The target is a polymer-forming cytoskeletal protein from Steroidobacteraceae. Its binding site consists of β-strands and adjoining loops, with a mix of nonpolar and charged side chains.

Target sequence: MSNPYDTASERMSILPPTLRFKGELSADEDLLIQGQIEGTIKHTQRVTVGKEGKVKASITAQTIKVEGTVEGDLHAERSVYVEESGNLRGNIHAPSVCLVEGSKFNGAVDMDSKKSAQLRGKTGT

The starting design was a 65-residue minibinder: SIDMPPKVILRLYYDDDIPVADLYVYEIDGKIIAELYFKGEKYVYEYPLDDPNYVETILKEHGLQ

Predicted structure:
């Protein structure tokens, strides 16, 4: 089996399994988190909490994939996936949410996709 | 100083929420440039873009992990 490709931005694994980090992580690229984070993770493109990752944080990103353990609120611009091995406790705010069979989720899901986020139609005036 | 926004910012705390260090990571000219602010000092490192463990390397060098 081969990993089809991690581009340079997708290969950024700054939190290996032995890392423990308490604080704020801000990025504008893809992240793979395999370590322990407590605090806040924001401004990322795609973030994956890998199977060894243990995150106690609020996460704001374009796409969030949970393969490990997350406790906190997830805010995604596009989608949240909780994979078969994922364990999430907290609320999800995203226009698309996929909870794969076998995943564990305890919390609420708000799929308000802002469909009418631009309903203030002052466009011409 | 570096005149562009960092790609990654990490702010590390002790267990009692006492700030310990800030790590700013930049991509410049095909390399990773990392600036660590720790104990009032600034440390600057350079790594190739494909180094998968530079954060851990920096933190271990300073006893932050």
């Amino acid at each position: 089996m081969s990993n089809p490709y991690d581009t340079a931005s997708e290969r950024m694994s700054i939190l290996p399994p032995t890392l423990r980090f308490k604080g704020e992580l801000s990025a504008d690229e893809d992240l793979l988190i395999q370590g322990q984070i407590e605090g806040t993770i924001k401004h990322t493109q795609r973030v994956t909490v890998g199977k060894e990752g243990k995150v106690k944080a609020s996460i704001t990103a374009q796409t969030i994939k949970v393969e490990g353990t997350v406790e906190g609120d997830l805010h995604a611009e596009r989608s949240v996936y909780v994979e078969e091995s994922g364990n999430l406790r907290g609320n999800i705010h995203a226009p698309s949410v996929c909870l794969v069979e076998g995943s564990k989720f305890n919390g609420a899901v708000d799929m308000d996709s802002k469909k009418s986020a631009q309903l203030r139609g002052k466009t011409g005036t | 100083s570096i005149d562009m926004p960092p790609k990654v910012i990490l702010r590390l705390y002790y267990d009692d929420d006492i700030p310990v260090a800030d790590l700013y990571v930049y991509e410049i000219d095909g390399k990773i440039i990392a600036e660590l602010y720790f104990k009032g000092e600034k440390y600057v490192y350079e790594y190739p873009l494909d180094d998968p463990n530079y954060v851990e390397t920096i933190l271990k060098e300073h006893g932050l992990q």

The binder's first strand lay along the target, with backbone hydrogen bonds from binder Lys7, Ile9 and Arg11 to target Asp28, Ser26 and Glu24, respectively. The binder's helix rested against target Pro16 and Leu19. All structures and binding effects described here were computed, not measured. Each candidate was made from the current lead, initially the starting design, and compared with it. Substitutions always refer to the binder.

## Candidate 1: D50Y+V55K

D50Y+V55K scored below the starting design. Binder Asp50, in a loop, had no steady target contact, while Val55, in the helix, grazed target Ile14 and Leu19. The variant could not be placed reliably on the target. A charged lysine may suit those nonpolar neighbours poorly, but its effect was not separated from that of the tyrosine.

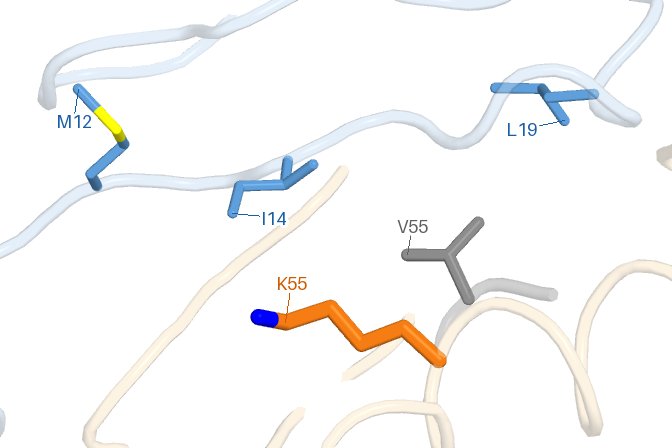
V55K near target Met12, Ile14 and Leu19, with the old side chain gray, the new one orange and target residues blue. In every panel, a dashed line is a polar contact in that particular model; the text follows the consensus of the predictions, so the two can differ.

## Candidate 2: E56F

E56F was predicted to diminish binding. Glu56, on the binder's helix, had rested against target Pro16, and with phenylalanine no dependable arrangement emerged. Aromatic rings often pair well with proline, but this target loop may prefer a flexible, polar partner.

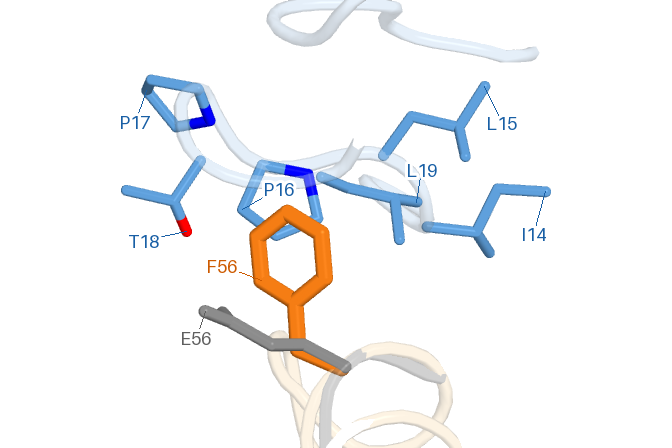
E56F laid onto the earlier design's pose, near target Pro16, Thr18 and Leu19.

## Candidate 3: D15H+E56H

The D15H+E56H candidate was expected to be a weaker binder. Binder Asp15, in a loop, had no lasting partner, so only the helix substitution altered an established contact, with target Pro16. Two carboxylates became largely neutral rings, and the binding geometry was too uncertain to show which change mattered.

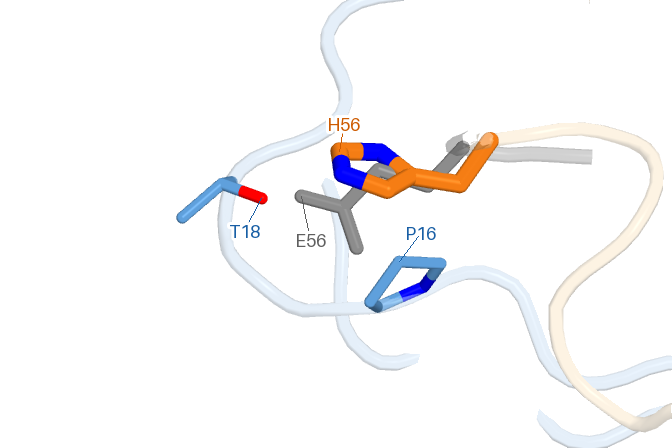
E56H beside target Pro16 and Thr18.

## Candidate 4: V55A+E56L

V55A+E56L scored below the starting design, which remained the current lead. These adjacent helix positions had faced target Ile14, Pro16 and Leu19. Alanine shortened one side chain and leucine removed the other's charge. Either could have unsettled the helix against the target, but no trustworthy complex was available to check.

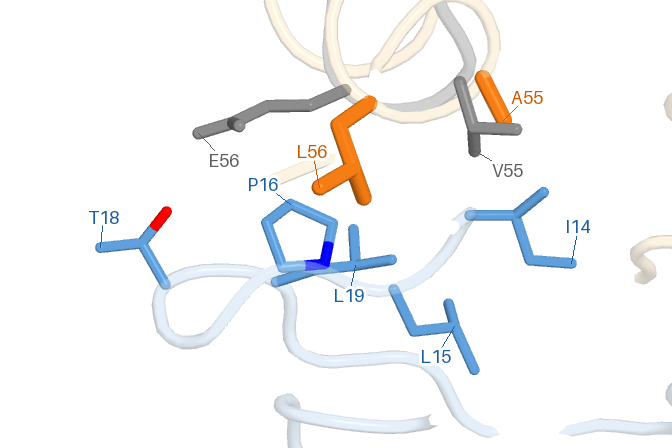
V55A and E56L laid onto the earlier design's pose, near target Ile14, Pro16 and Leu19.

## Candidate 5: V8M+D17N

V8M+D17N was predicted to boost binding greatly and became the current lead. In the binder's first strand, Val8 had contacted target Ala27, and the longer Met8 reached Leu25 as well. Binder loop residue 17 only brushed target Lys22, before and after. Elsewhere, binder Tyr13 gained contact with target Glu24, and binder Glu56 with target Thr18. Better nonpolar packing by the flexible methionine is a plausible explanation, although the two substitutions were not tested apart.

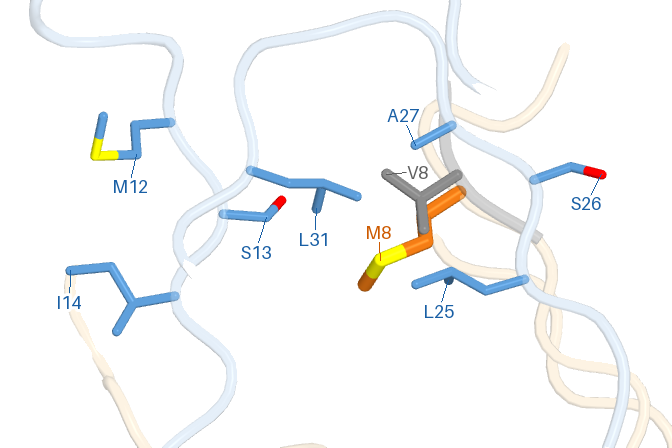
V8M among target Ser13, Leu25, Ala27 and Leu31.

## Candidate 6: K7R+L12P

K7R+L12P scored above the current lead, and both first-strand substitutions were carried forward. Like lysine, binder Arg7 made a backbone hydrogen bond to target Asp28 and lay against Glu29, forming a salt bridge. Binder Pro12 met target Phe21, as leucine had. The unchanged contacts do not explain the gain, though proline might help by restricting the backbone at the strand's end.

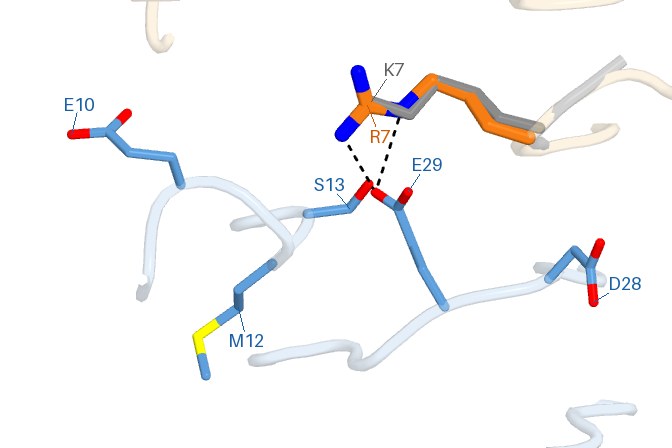
K7R near target Asp28 and Glu29.

## Candidate 7: L10Y+Q65Y

With L10Y+Q65Y, the design was expected to be a much weaker binder. Tyr10, in the binder's first strand, kept leucine's contacts with target Phe21 and Leu25, but the terminal Tyr65 lost glutamine's contact with target Arg20. Binder Glu56 also lost its hydrogen bond and packing with target Thr18. New contacts from binder Arg11 to target Glu24 and binder Tyr13 to target Gly39 evidently did not compensate.

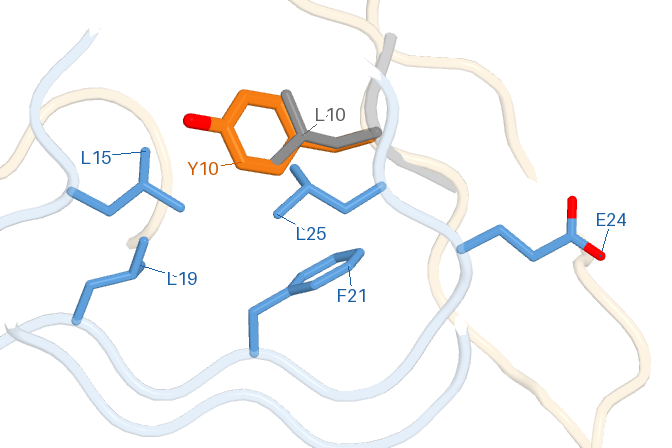
L10Y among target Leu15, Leu19, Phe21 and Leu25.

## Candidate 8: L10Y

L10Y alone scored below the current lead. The tyrosine again lay against target Phe21 and Leu25, yet binder Met8 parted from target Leu15, and binder Glu56 from target Thr18. A larger ring with a polar hydroxyl may fit this nonpolar patch only by shifting the binder. A substitution can thus keep its own contacts while costing others.

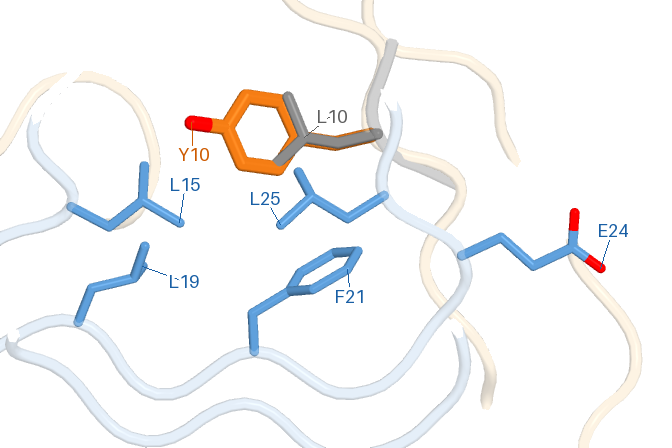
L10Y beside target Phe21, Glu24 and Leu25.

## Candidate 9: D3N+I9T

D3N+I9T left predicted binding essentially unchanged and was not kept. Binder loop residue 3 had no steady partner in either form. In the first strand, Thr9 preserved the backbone hydrogen bond to target Ser26, which probably explains the tolerance, since that bond does not involve the side chain. A new hydrogen bond from binder Asn17 to target Lys22 brought no evident advantage.

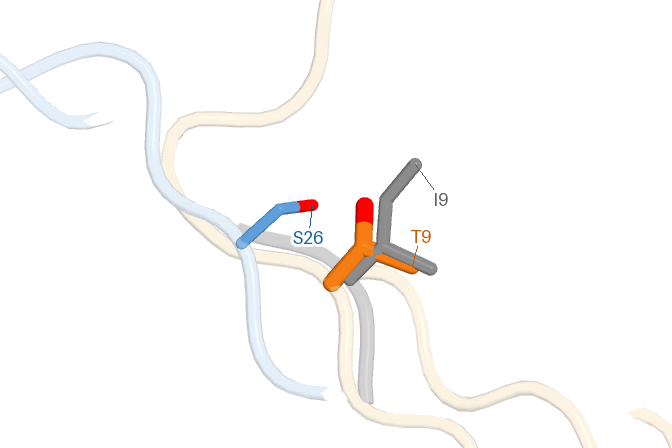
I9T beside target Ser26.

## Candidate 10: V55L+Q65E

V55L+Q65E scored about level with the current lead, which stayed in place. On the binder's helix, Leu55 maintained valine's nonpolar contact with target Leu19. At the terminus, Glu65 only skimmed target Arg20, against which glutamine had rested. Placing opposite charges near each other did not produce a salt bridge here.

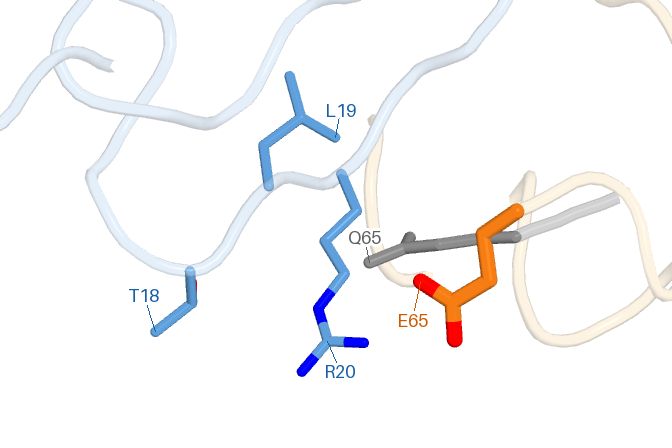
Q65E near target Thr18, Leu19 and Arg20.

## Candidate 11: Y13G+E56Y

Y13G+E56Y was predicted to diminish binding. Gly13, in the loop after the binder's first strand, retained the backbone hydrogen bond to target Lys22 but lost tyrosine's packing against Lys22 and Gly23. On the helix, Tyr56 gave up the hydrogen bond to target Thr18 and made only glancing contact with Thr18 and Leu19. Either loss could account for the result, despite a new contact between binder Pro19 and target Glu24.

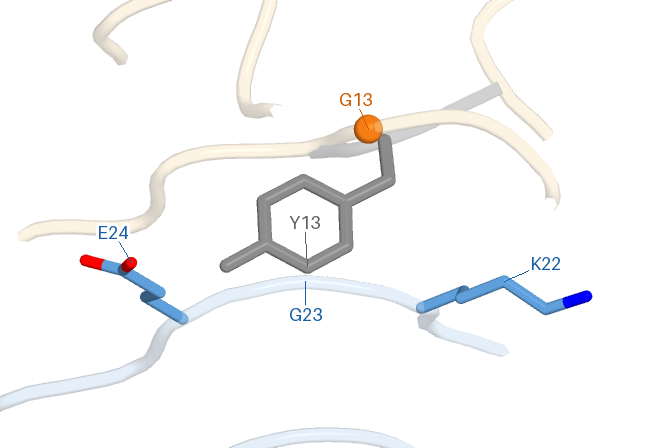
Y13G beside target Lys22, Gly23 and Glu24.

## Candidate 12: M8Q+L10R

M8Q+L10R scored far below the current lead. Binder Met8 had covered target Ser13, Leu15 and Leu25, while Leu10, on the same face of the strand, met target Phe21 and Leu25. No reliable bound arrangement remained. Burying an amide and a charge against this mostly nonpolar surface would probably cost them their contacts with water for little in return.

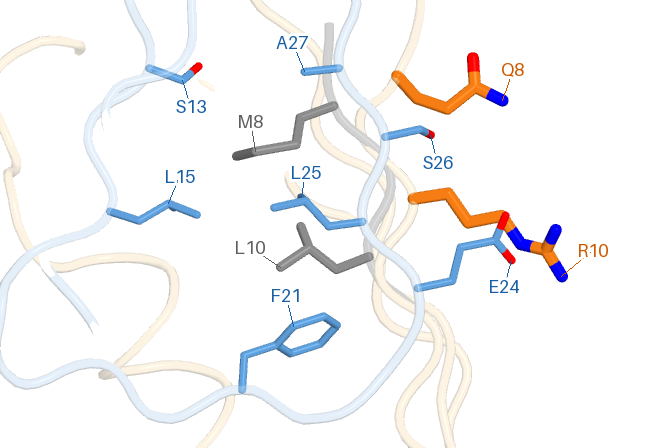
M8Q and L10R laid onto the earlier design's pose, near target Leu15, Phe21 and Leu25.

## Candidate 13: L10A+K31N

The L10A+K31N candidate was expected to be a far weaker binder. Its position on the target was uncertain. Binder Lys31, in the third strand, had no steady target contact, so the likelier cause is that Ala10 was too short to replace leucine against target Phe21 and Leu25. An effect of K31N on the binder's fold cannot be excluded.

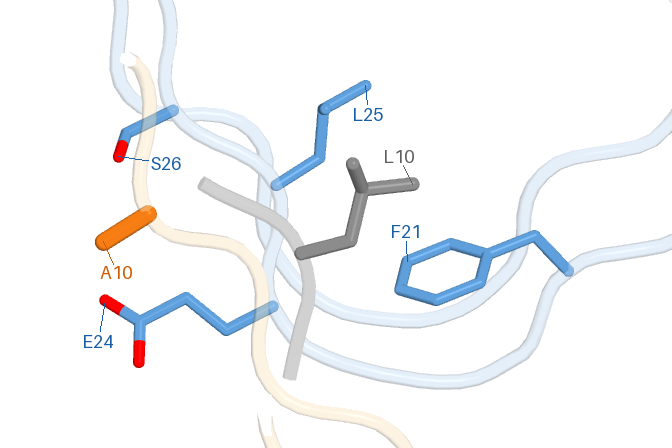
L10A laid onto the earlier design's pose, near target Phe21 and Leu25.

## Candidate 14: D15L+Q65V

D15L+Q65V was predicted to diminish binding sharply. Binder Asp15 had lightly touched target Lys22, and binder Gln65 had leaned on target Arg20. Both loop positions became nonpolar beside charged target residues, which may be unfavorable. However, the variant could not be positioned with confidence, and those modest contacts do not readily explain so large a drop.

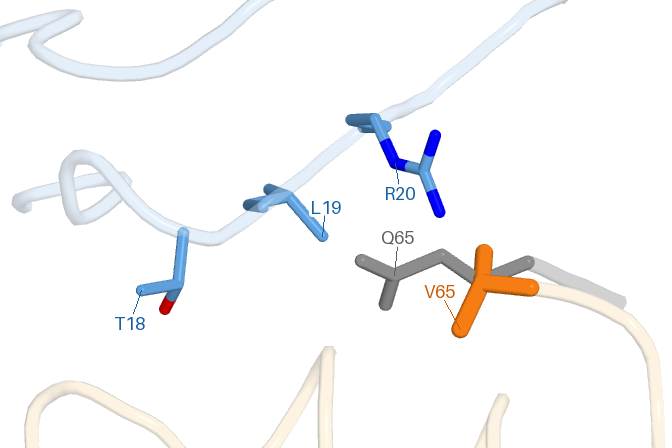
Q65V laid onto the earlier design's pose, near target Thr18, Leu19 and Arg20.

## Candidate 15: M8V+N17D

M8V+N17D, which restored two starting residues, scored far below the current lead. Where binder Met8 had sat against target Ser13, Leu15 and Leu25, valine merely grazed Ser13, Leu25, Ser26 and Ala27. Binder Asp17 lost asparagine's faint contact with target Lys22. This mirrored candidate 5 and again suggested that reach matters at position 8, although the same two positions changed together.

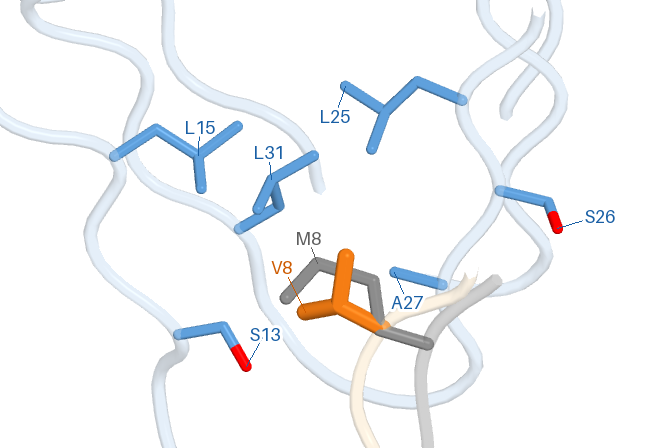
M8V among target Ser13, Leu15, Leu25 and Ala27.

## Candidate 16: D15A

D15A made no appreciable difference to predicted binding and was set aside. Alanine brushed target Lys22 as aspartate had, although binder Tyr13 stopped packing against that lysine. The charge at this loop position therefore seemed dispensable, so its removal alone is unlikely to explain candidate 14.

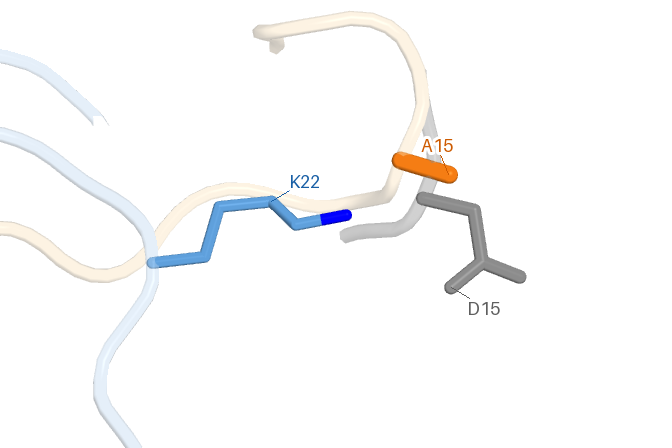
D15A beside target Lys22.

## Candidate 17: N17E

With N17E, the design was expected to be a stronger binder, and it became the current lead. Binder Asn17 had made slight contact with target Lys22, whereas the glutamate in this loop lay near target Glu38. Like charges ordinarily repel, so the contacts do not explain the gain. The result also cautions against attributing candidate 5 simply to the removal of a negative charge here.

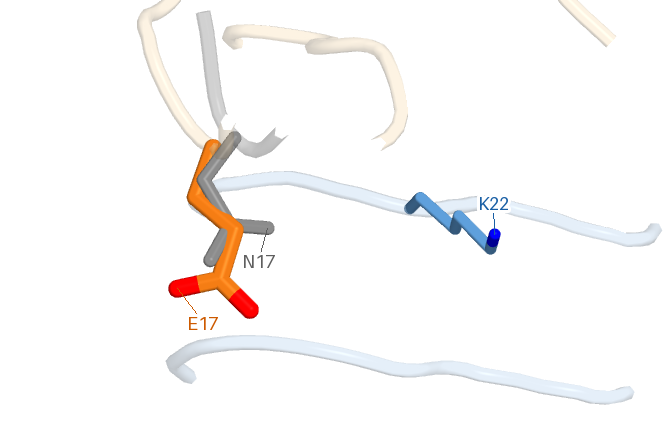
N17E near target Lys22.

## Candidate 18: Q65Y

Q65Y scored below the current lead. The binder's terminal glutamine had rested against target Arg20, while tyrosine only skirted Thr18 and Arg20. The bulky ring may fit there less well than a slender polar chain. Together with candidate 8, this suggested that both substitutions contributed to the large drop in candidate 7.

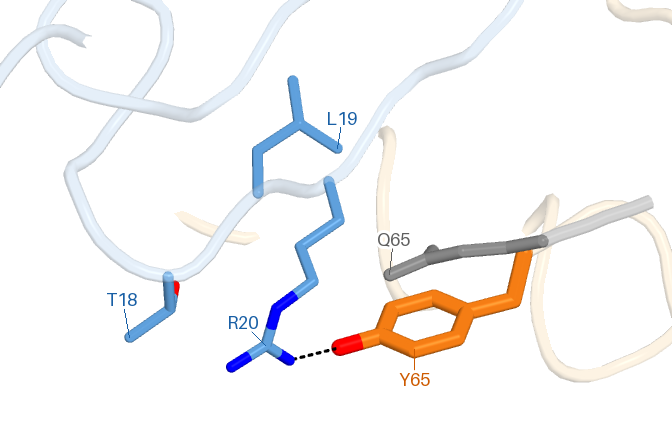
Q65Y near target Thr18, Leu19 and Arg20.

## Candidate 19: E27K+P52W

E27K+P52W scored on a par with the current lead and was not adopted. In the binder's second strand, Glu27 had formed a salt bridge with target Arg11. Lys27 instead paired with target Glu29, hydrogen-bonded to the backbone of Ser9 and Met12, and lay against Ser9 and Glu10. In a binder loop, Trp52 settled on target Ile14, replacing proline's light touch on Pro16. Binder Arg7 and Met8 gained contacts too. The additions brought no net predicted benefit, perhaps because ordering a flexible stretch of target carries a cost.

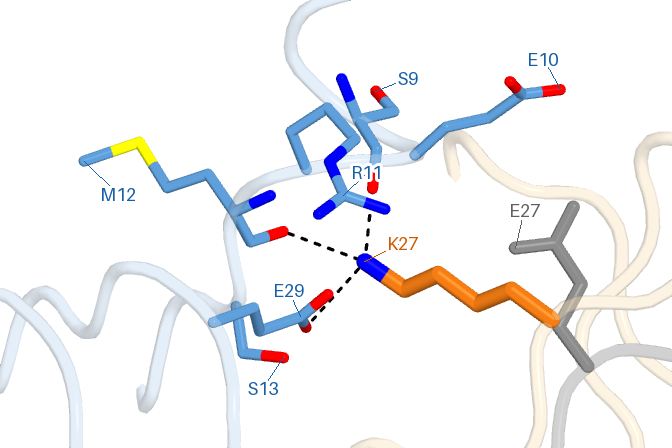
E27K near target Ser9, Glu10, Arg11, Met12 and Glu29.

## What this target wants from a binder

Candidate 17 was the best design overall, differing from the start by K7R+V8M+L12P+D17E. It scored far above the starting design, and its interface was predicted with confidence.

Its sequence: SIDMPPRMILRPYYDDEIPVADLYVYEIDGKIIAELYFKGEKYVYEYPLDDPNYVETILKEHGLQ

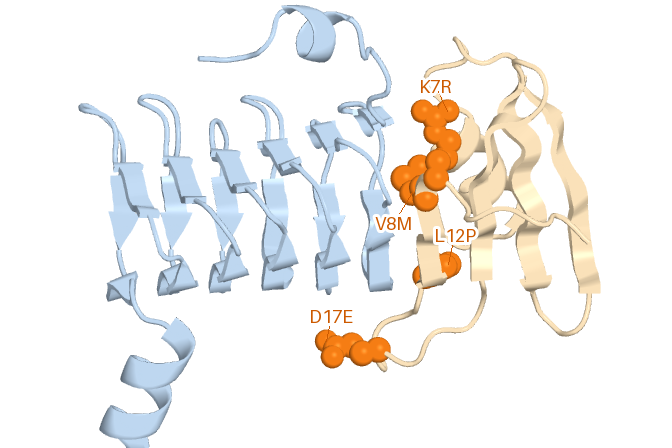
The whole final complex, with the target pale blue, the binder pale orange and side chains that differ from the start as orange spheres.

The predictions favored a binder strand paired with the target's backbone through binder positions 7, 9, 11 and 13. Between these, they favored nonpolar side chains against target Leu15, Phe21 and Leu25: a long, flexible methionine at 8 and a leucine at 10. Arginine at 7, paired with target Glu29, and proline at 12, against target Phe21, were favored as a pair.

Around that strand, the preferred design placed binder Tyr13 against target Lys22 and Gly23, a nonpolar residue at 55 against target Leu19, Glu56 in a hydrogen bond with target Thr18, and Gln65 beside target Arg20. Glutamate was favored over asparagine at 17, for reasons the contacts left open.

The predictions argued against tyrosine at binder positions 10 or 65 and phenylalanine at 56, and every other candidate that replaced Glu56 also fell behind. With less certainty, because the evidence came from paired substitutions, they disfavored short, polar or charged replacements on the nonpolar face formed by binder positions 8, 10 and 55.